# Shaping a minibinder for an aspartate kinase

A phenylalanine juts from a loop of our target, an aspartate kinase from Terrabacteria group bacterium ANGP1. The starting binder, a 92-residue miniprotein, gathers greasy side chains around that ring and lays its own strands against the target's.

Target, possibly one domain of the enzyme: MRVALHPAAVVRARVPATLERSLQSALGAVYAPFFTVRGPDVLVVTLQETEWMRLAARFSSAAVERGLRLISIDEAPPDPAFVNRLARVVAAAGVPASTFPAFYRDHLVVPAEHAQRCLDTVLQLGIET

Starting binder: MSIEEKIKKLLDKYFKDYKKLEKVKDKDGPYYIFPPKGIVLEDGKKYKIIALKVPYDEEKEILKSIAYIIEDSKGNKKIMTYNFNELIDKLR

Folding the sequences together gives this model.
């Protein structure tokens, strides 16, 4: 298990769901990782700030949250219990993170002011695992 | 390797004790039951993972995406999707 804090800033853009097709087309050229969460009215996309800057003029109505950082966990334990424990310990630490479990890798996105606390929490979980 | 075999290989590696694969077909393609009790956070708020959805192109036999259906305590559902190309590379 290897934990890394990504050096580049990440943004979270809230795009009207009516623009989903346009956004999905634009995301075809975006470097990984990026994540989408679709609700009924809003599609939330999380991606590197530099990638968003190339898209921003096309989505001028988006509400954008900046100042986020990405933590990646490579070769996490292949166990649903690890994903659950990760979410629980991060929440208990008071870190307002978003978690994105992927099959070969887990990701967390967190405001920059909480990034070190989040990283320390994840590193401690790795020691106990 | 068939699409089903690729999905099973992924689940066997990353999700021990998943329930039997159930192929359900809708307008977006088939999906499989993810083991219950998964939790994700969205901006600190807890959501349950209630399903894993794996749309595919039946004619080309290729995977299109992977998404979780997630649910808050009030029953509100959202769809969480990843960049899928990293997973395709892992299956090759």
């Amino acid at each position: 298990m290897r934990v890394a804090l990504h050096p580049a800033a990440v943004v979270r853009a809230r795009v009207p769901a009516t623009l989903e097709r346009s956004l999905q087309s634009a995301l075809g050229a975006v470097y990984a990782p990026f994540f989408t969460v679709r609700g009924p009215d809003v599609l939330v996309v999380t991606l590197q700030e530099t990638e968003w800057m190339r898209l921003a003029a096309r989505f001028s109505s988006a509400a954008v949250e900046r100042g986020l950082r990405l933590i990646s966990i490579d070769e996490a334990p292949p166990d649903p219990a690890f994903v659950n424990r990760l979410a629980r310990v991060v929440a208990a630490a008071g870190v307002p993170a978003s978690t994105f479990p992927a099959f070969y890798r887990d990701h967390l996105v967190v405001p920059a002011e909480h990034a070190q606390r989040c990283l320390d929490t994840v590193l401690q979980l790795g020691i106990e695992t | 390797m068939s699409i089903e075999e690729k999905i099973k290989k992924l689940l066997d590696k990353y999700f021990k004790d998943y329930k039997k694969l159930e192929k359900v077909k809708d307008k977006d393609g088939p999906y499989y039951i993810f083991p219950p009790k998964g939790i994700v956070l969205e901006d600190g708020k807890k959501y349950k993972i209630i399903a894993l959805k794996v749309p595919y192109d039946e004619e080309k036999e290729i995977l299109k995406s992977i998404a979780y259906i997630i649910e808050d305590s009030k029953g509100n559902k959202k769809i969480m999707t990843y960049n899928f190309n990293e997973l395709i590379d892992k299956l090759r």

The ring is the target's Phe103. Every structure and binding outcome here comes from computation, with nothing measured. Each design changes the best binder so far, called the reference.

1. Changing leucine 52 to tyrosine and tyrosine 68 to glutamine reduces predicted affinity. In the reference, Leu52 rests against target Phe103, while Tyr68 covers target Pro101 and hydrogen-bonds to its backbone. The variant has no reliable pose, so crowding at 52 and a missing ring at 68 are both only possible causes.

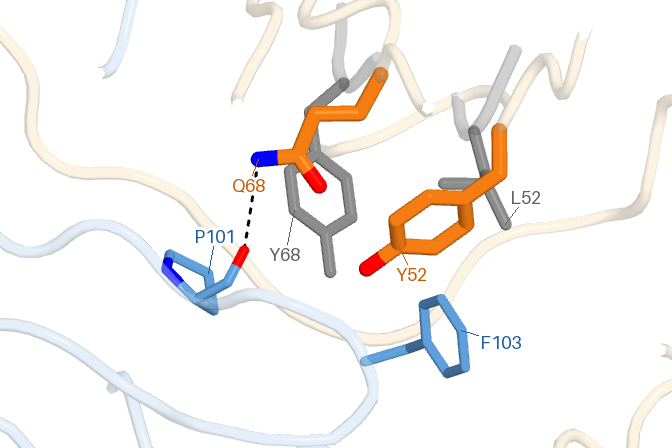
Tyrosine 68 to glutamine and leucine 52 to tyrosine near target Pro101 and Phe103, with old side chains gray, new ones orange and target residues blue. Here and below, any dashes link polar atoms that lie close in one sampled model; the discussion ignores those that don't recur across predictions.

2. With leucine 10 to valine and glutamate 86 to glycine, the modelled complex is about as tight as the reference. Valine still reaches target Phe103. Glycine gives up a salt bridge to target Arg105 and contact with Tyr104, suggesting that these are dispensable.

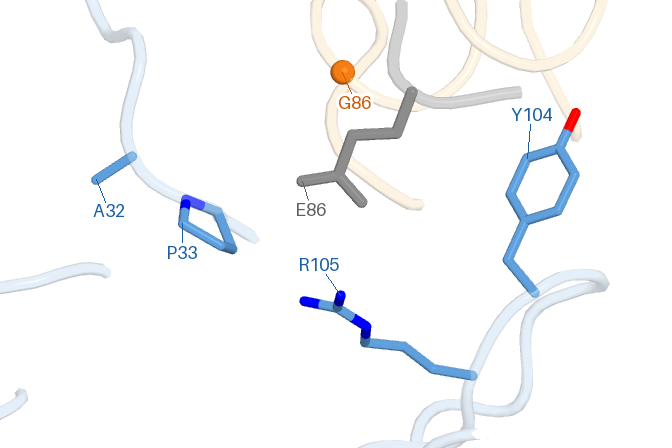
Glutamate 86 to glycine, with target Pro33, Tyr104 and Arg105.

3. The model suggests that glutamate 42 to lysine and threonine 81 to asparagine leave affinity far lower. Glu42 lies against target Val37, and Thr81 pairs its backbone with target Thr36. No convincing pose remains. Lysine may be repelled by nearby target Arg12, or asparagine may weaken the strand.

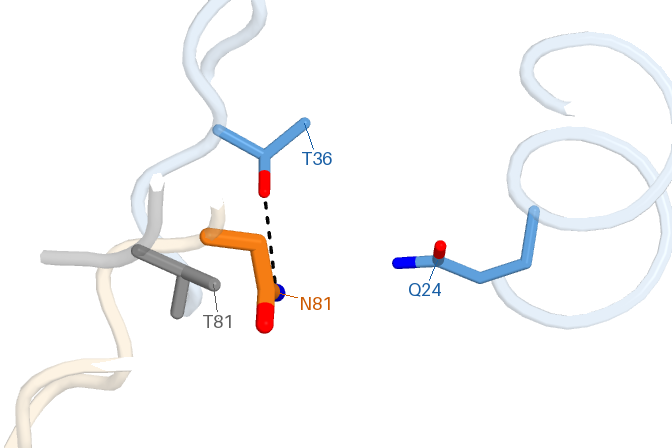
Threonine 81 to asparagine, with target Gln24 and Thr36.

4. Substituting leucine 10 to aspartate and lysine 16 to tyrosine sharply reduces predicted affinity, and the placement becomes uncertain. Lys16 only grazes target Pro78 and Pro80, whereas Leu10 helps enclose Phe103. A charge beside that ring is a plausible cause, though the changes are not tested separately.

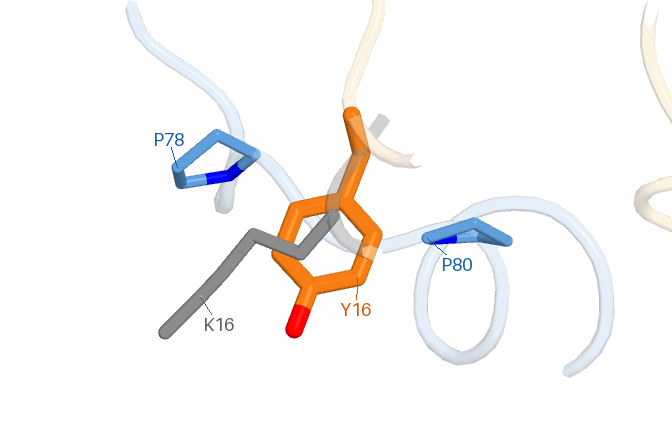
Lysine 16 to tyrosine, overlaid on the reference pose beside target Pro78 and Pro80.

5. The valine 40 to isoleucine variant is predicted to bind far less tightly. Val40 sits on a binder strand against target Pro101. One extra methylene leaves the model without a dependable pose, which suggests a snug spot with no spare room.

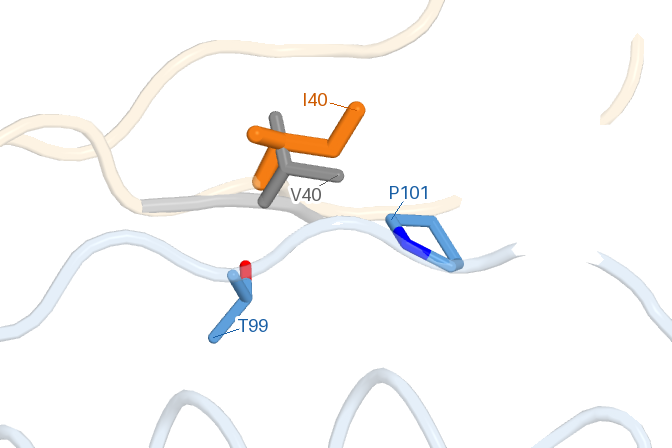
Valine 40 to isoleucine, with target Thr99 and Pro101.

6. Tyrosine 82 to phenylalanine leaves modelled affinity higher than before. The ring stays against target Phe35, Phe100, Pro101 and Ala102, but loses its hydrogen bond to the Pro101 backbone. In such oily surroundings, that bond may not repay the cost of stripping water from a hydroxyl. This becomes the reference.

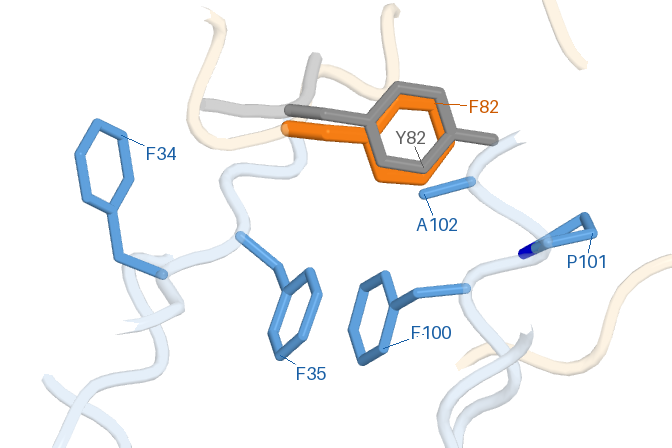
Tyrosine 82 to phenylalanine, with target Phe35, Phe100, Pro101 and Ala102.

7. Changing glutamate 42 to phenylalanine and glutamate 71 to lysine enhances predicted affinity. Where Glu42 only brushes the target, Phe42 settles against Arg12, Val37, Val44 and Phe100. Position 71 makes no lasting contact either way, so the new ring is the likelier contributor, though the pair is untested apart. Both changes carry forward.

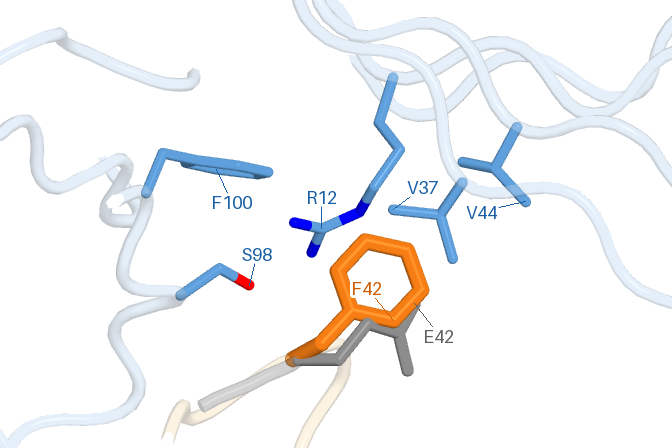
Glutamate 42 to phenylalanine, with target Arg12, Val37, Val44 and Phe100.

8. The asparagine 85 to glutamine variant is expected to bind about as tightly as the reference. This binder loop residue skims target Val30 and Tyr31 before, and only Tyr31 after. Swapping amides at the rim seems to matter little.

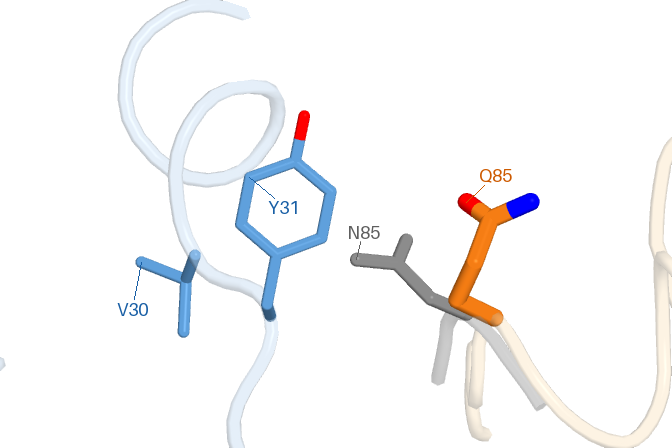
Asparagine 85 to glutamine, with target Val30 and Tyr31.

9. The model suggests that glutamate 86 to phenylalanine and leucine 87 to lysine lower affinity. The salt bridge to target Arg105 disappears, as does Leu87's contact with target Tyr104, and neither new residue finds a partner. Since design 2 tolerates losing the bridge, the missing leucine may matter more.

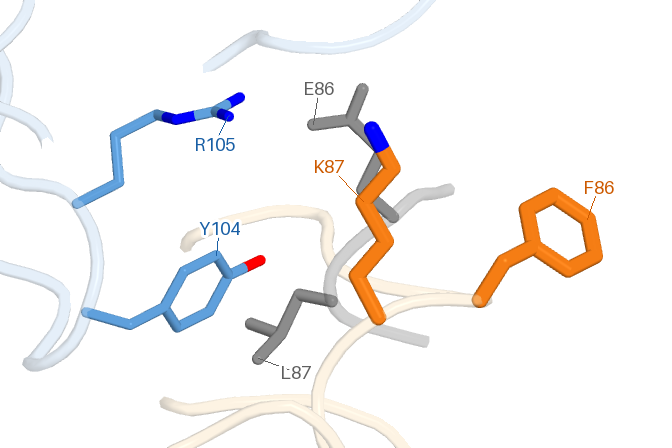
Leucine 87 to lysine and glutamate 86 to phenylalanine, with target Tyr104 and Arg105.

10. Changing phenylalanine 42 to glutamate and methionine 80 to lysine greatly reduces predicted affinity, leaving no trustworthy pose. Both original side chains cover target Val37 and Phe100, and both replacements are charged. Earlier designs dock with Glu42, so Lys80 probably adds a penalty of its own.

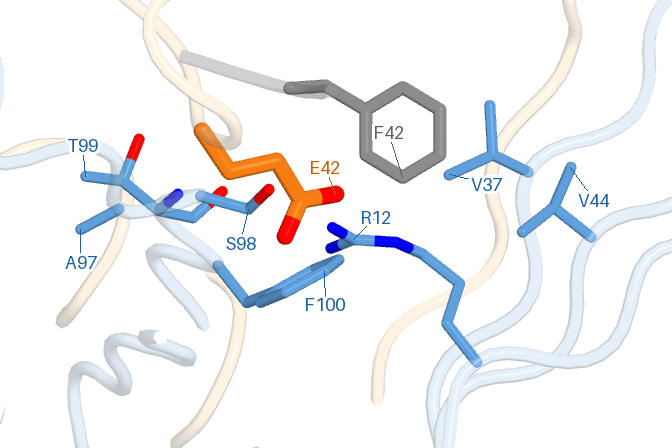
Phenylalanine 42 to glutamate, overlaid on the reference pose near target Arg12, Val37, Val44 and Phe100.

11. The asparagine 83 to alanine variant forms a looser modelled complex. Alanine keeps the backbone hydrogen bond and side-chain contact with target Phe34, and even reaches Ala32. These local contacts do not explain the decline.

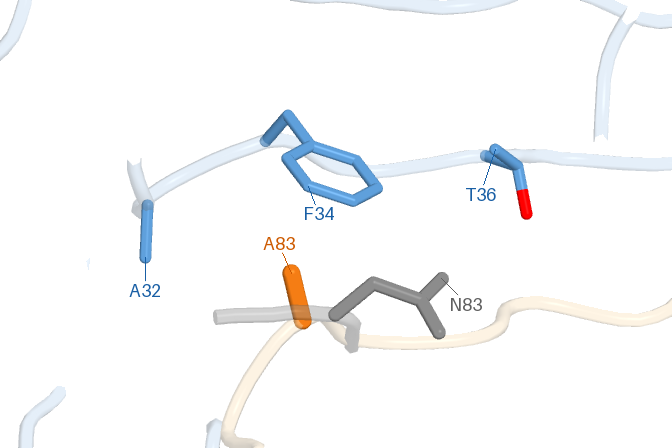
Asparagine 83 to alanine, with target Ala32, Phe34 and Thr36.

12. Leucine 41 to lysine leaves computed affinity far lower. Leu41 nestles among Ala87, Val90 and Ala91 of a target helix and Thr99 of a target strand. Lysine keeps the backbone hydrogen bonding to Thr99 but loses that packing, so strand pairing alone appears unable to replace a filled hydrophobic pocket.

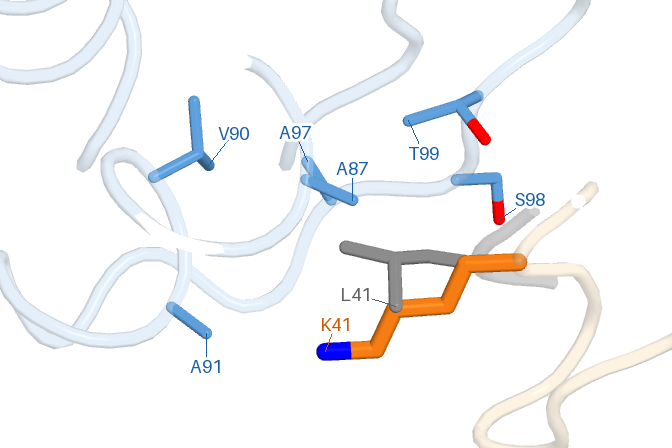
Leucine 41 to lysine, with target Ala87, Val90, Ala91 and Thr99.

13. Substituting proline 35 to serine and leucine 91 to isoleucine enhances predicted affinity. Neither original loop residue holds steady contact with the target. Ser35 still does not, but Ile91 meets target Phe103 and Tyr104. Better cover for those rings may explain the gain, although serine could help indirectly. Both changes join the reference.

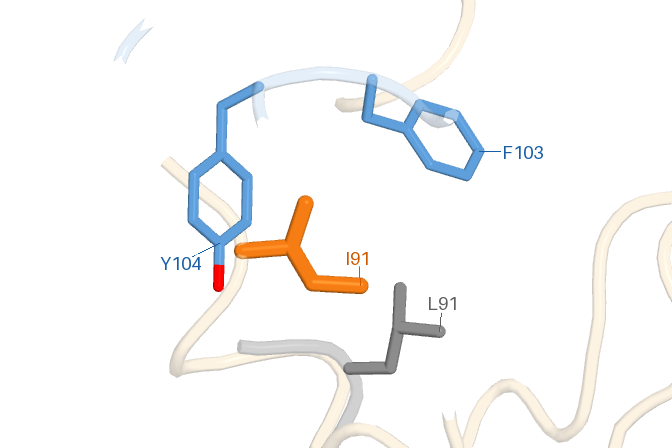
Leucine 91 to isoleucine near target Phe103 and Tyr104, with the old binder overlaid on the new pose.

14. With leucine 11 to glutamate and glutamate 86 to aspartate, the complex is predicted to be far looser. The binder shifts, its helix residues Glu11 and Tyr14 no longer hold target Phe103, and Asp86 lacks the bridge to target Arg105. New polar contacts from binder Lys13 do not compensate. As in design 4, an acid near Phe103 is a reasonable suspect.

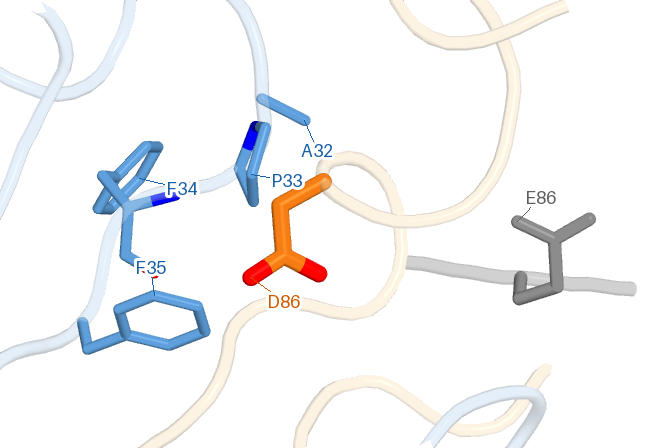
Glutamate 86 to aspartate near target Ala32, Pro33, Phe34 and Phe35, with the old binder overlaid on the new pose.

15. The model suggests that lysine 78 to glycine lowers affinity. Lys78 leans on target Val37, while glycine just grazes Arg38. Lysine's hydrocarbon stem probably supplies useful packing, and glycine may also loosen this binder strand.

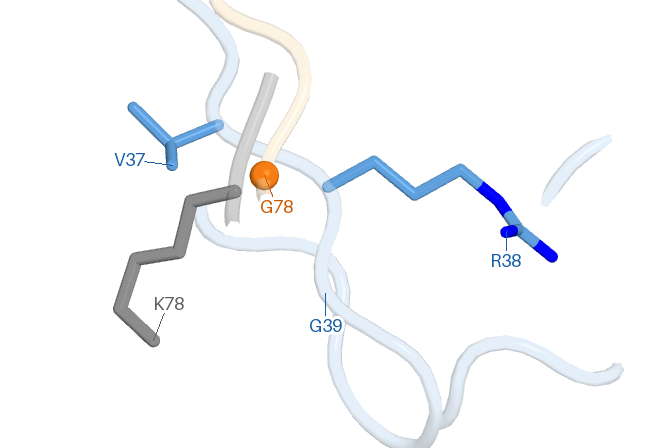
Lysine 78 to glycine, with target Val37, Arg38 and Gly39.

16. Phenylalanine 42 to histidine reduces predicted affinity. Phe42 spans target Val37 and Val44, but the smaller, more polar histidine keeps only Val37. This single change supports the idea that the patch prefers a large hydrophobic ring.

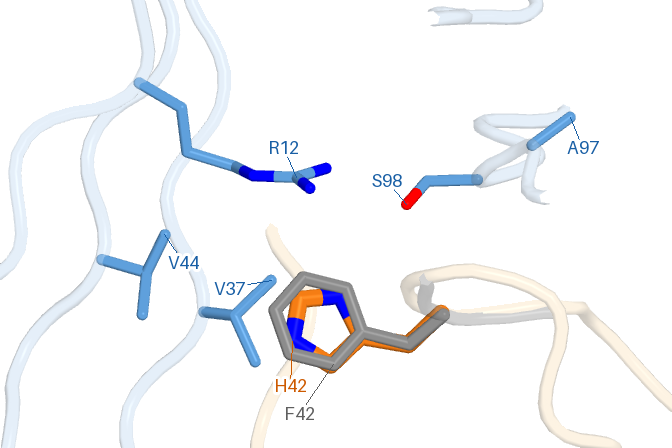
Phenylalanine 42 to histidine, with target Arg12, Val37 and Val44.

17. The variant with alanine 67 to serine and lysine 74 to glutamate is expected to bind less tightly. Neither the strand position 67 nor the loop position 74 holds onto the target, before or after, so contacts offer no explanation.

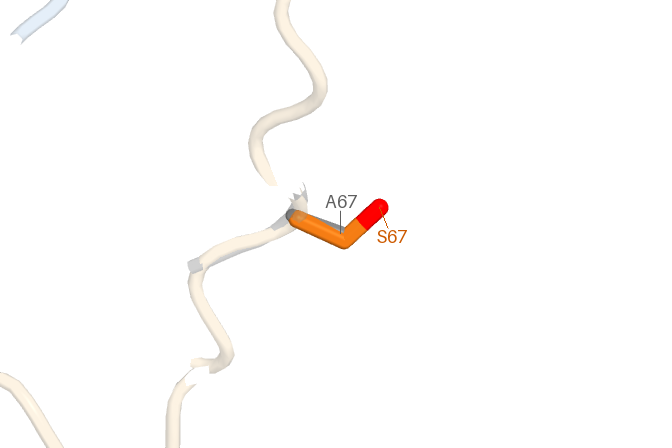
Alanine 67 to serine, with no target residue close enough to draw.

18. Leucine 63 to tyrosine leaves modelled affinity far lower. Leu63 reaches from a binder strand to target Phe103. Tyrosine loses that contact, the pose moves, and binder Phe15 also lets go of Phe103. The larger side chain probably does not fit the pocket around the ring.

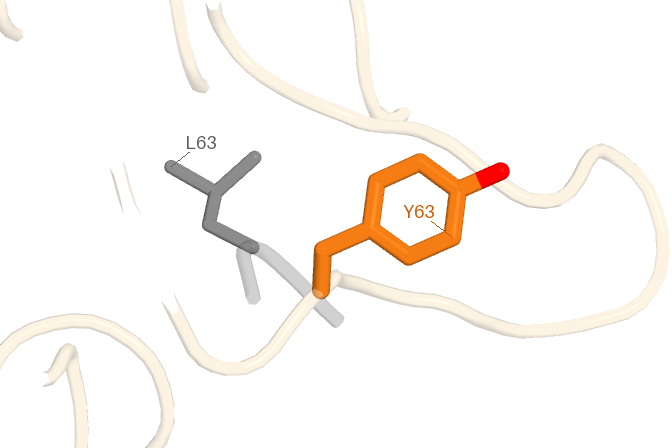
Leucine 63 to tyrosine, with the old binder overlaid on the new pose and no target residue close enough to draw.

The best overall is design 13, with a confidently modelled interface and far higher predicted affinity than the start. It carries proline 35 to serine, glutamate 42 to phenylalanine, glutamate 71 to lysine, tyrosine 82 to phenylalanine and leucine 91 to isoleucine.

Final binder: MSIEEKIKKLLDKYFKDYKKLEKVKDKDGPYYIFSPKGIVLFDGKKYKIIALKVPYDEEKEILKSIAYIIKDSKGNKKIMTFNFNELIDKIR

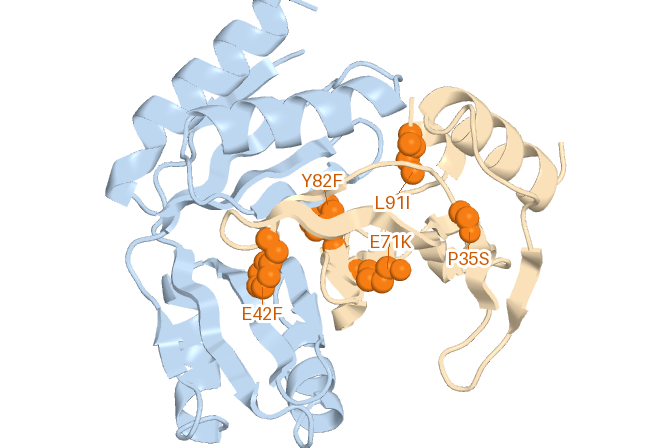
The final complex, with the target pale blue, the binder pale orange and side chains that differ from the start as orange spheres.

The predictions favor a close-fitting hydrophobic pocket around target Phe103, lined by binder Leu10, Leu11, Tyr14, Phe15, Leu63, Ile66, Phe84 and Ile91. They also favor leucine at binder position 41 against the target helix, valine at 40 against target Pro101, and phenylalanine at 82 beside target Phe35 and Ala102. The patch around target Val37 suits binder Phe42, Met80 and the stem of Lys78.

Backbone hydrogen bonds from binder positions 41, 43, 44, 79 and 81 align these side chains with the target, and binder Asp43 pairs with target Arg12. The salt bridge from binder Glu86 looks less important. The modelled outcomes argue against extra bulk at 40 and 63, against alanine at 83 and glycine at 78, and against charge at 41. Less certainly, because those changes come in pairs, they discourage charge at 10, 11, 80 and 87.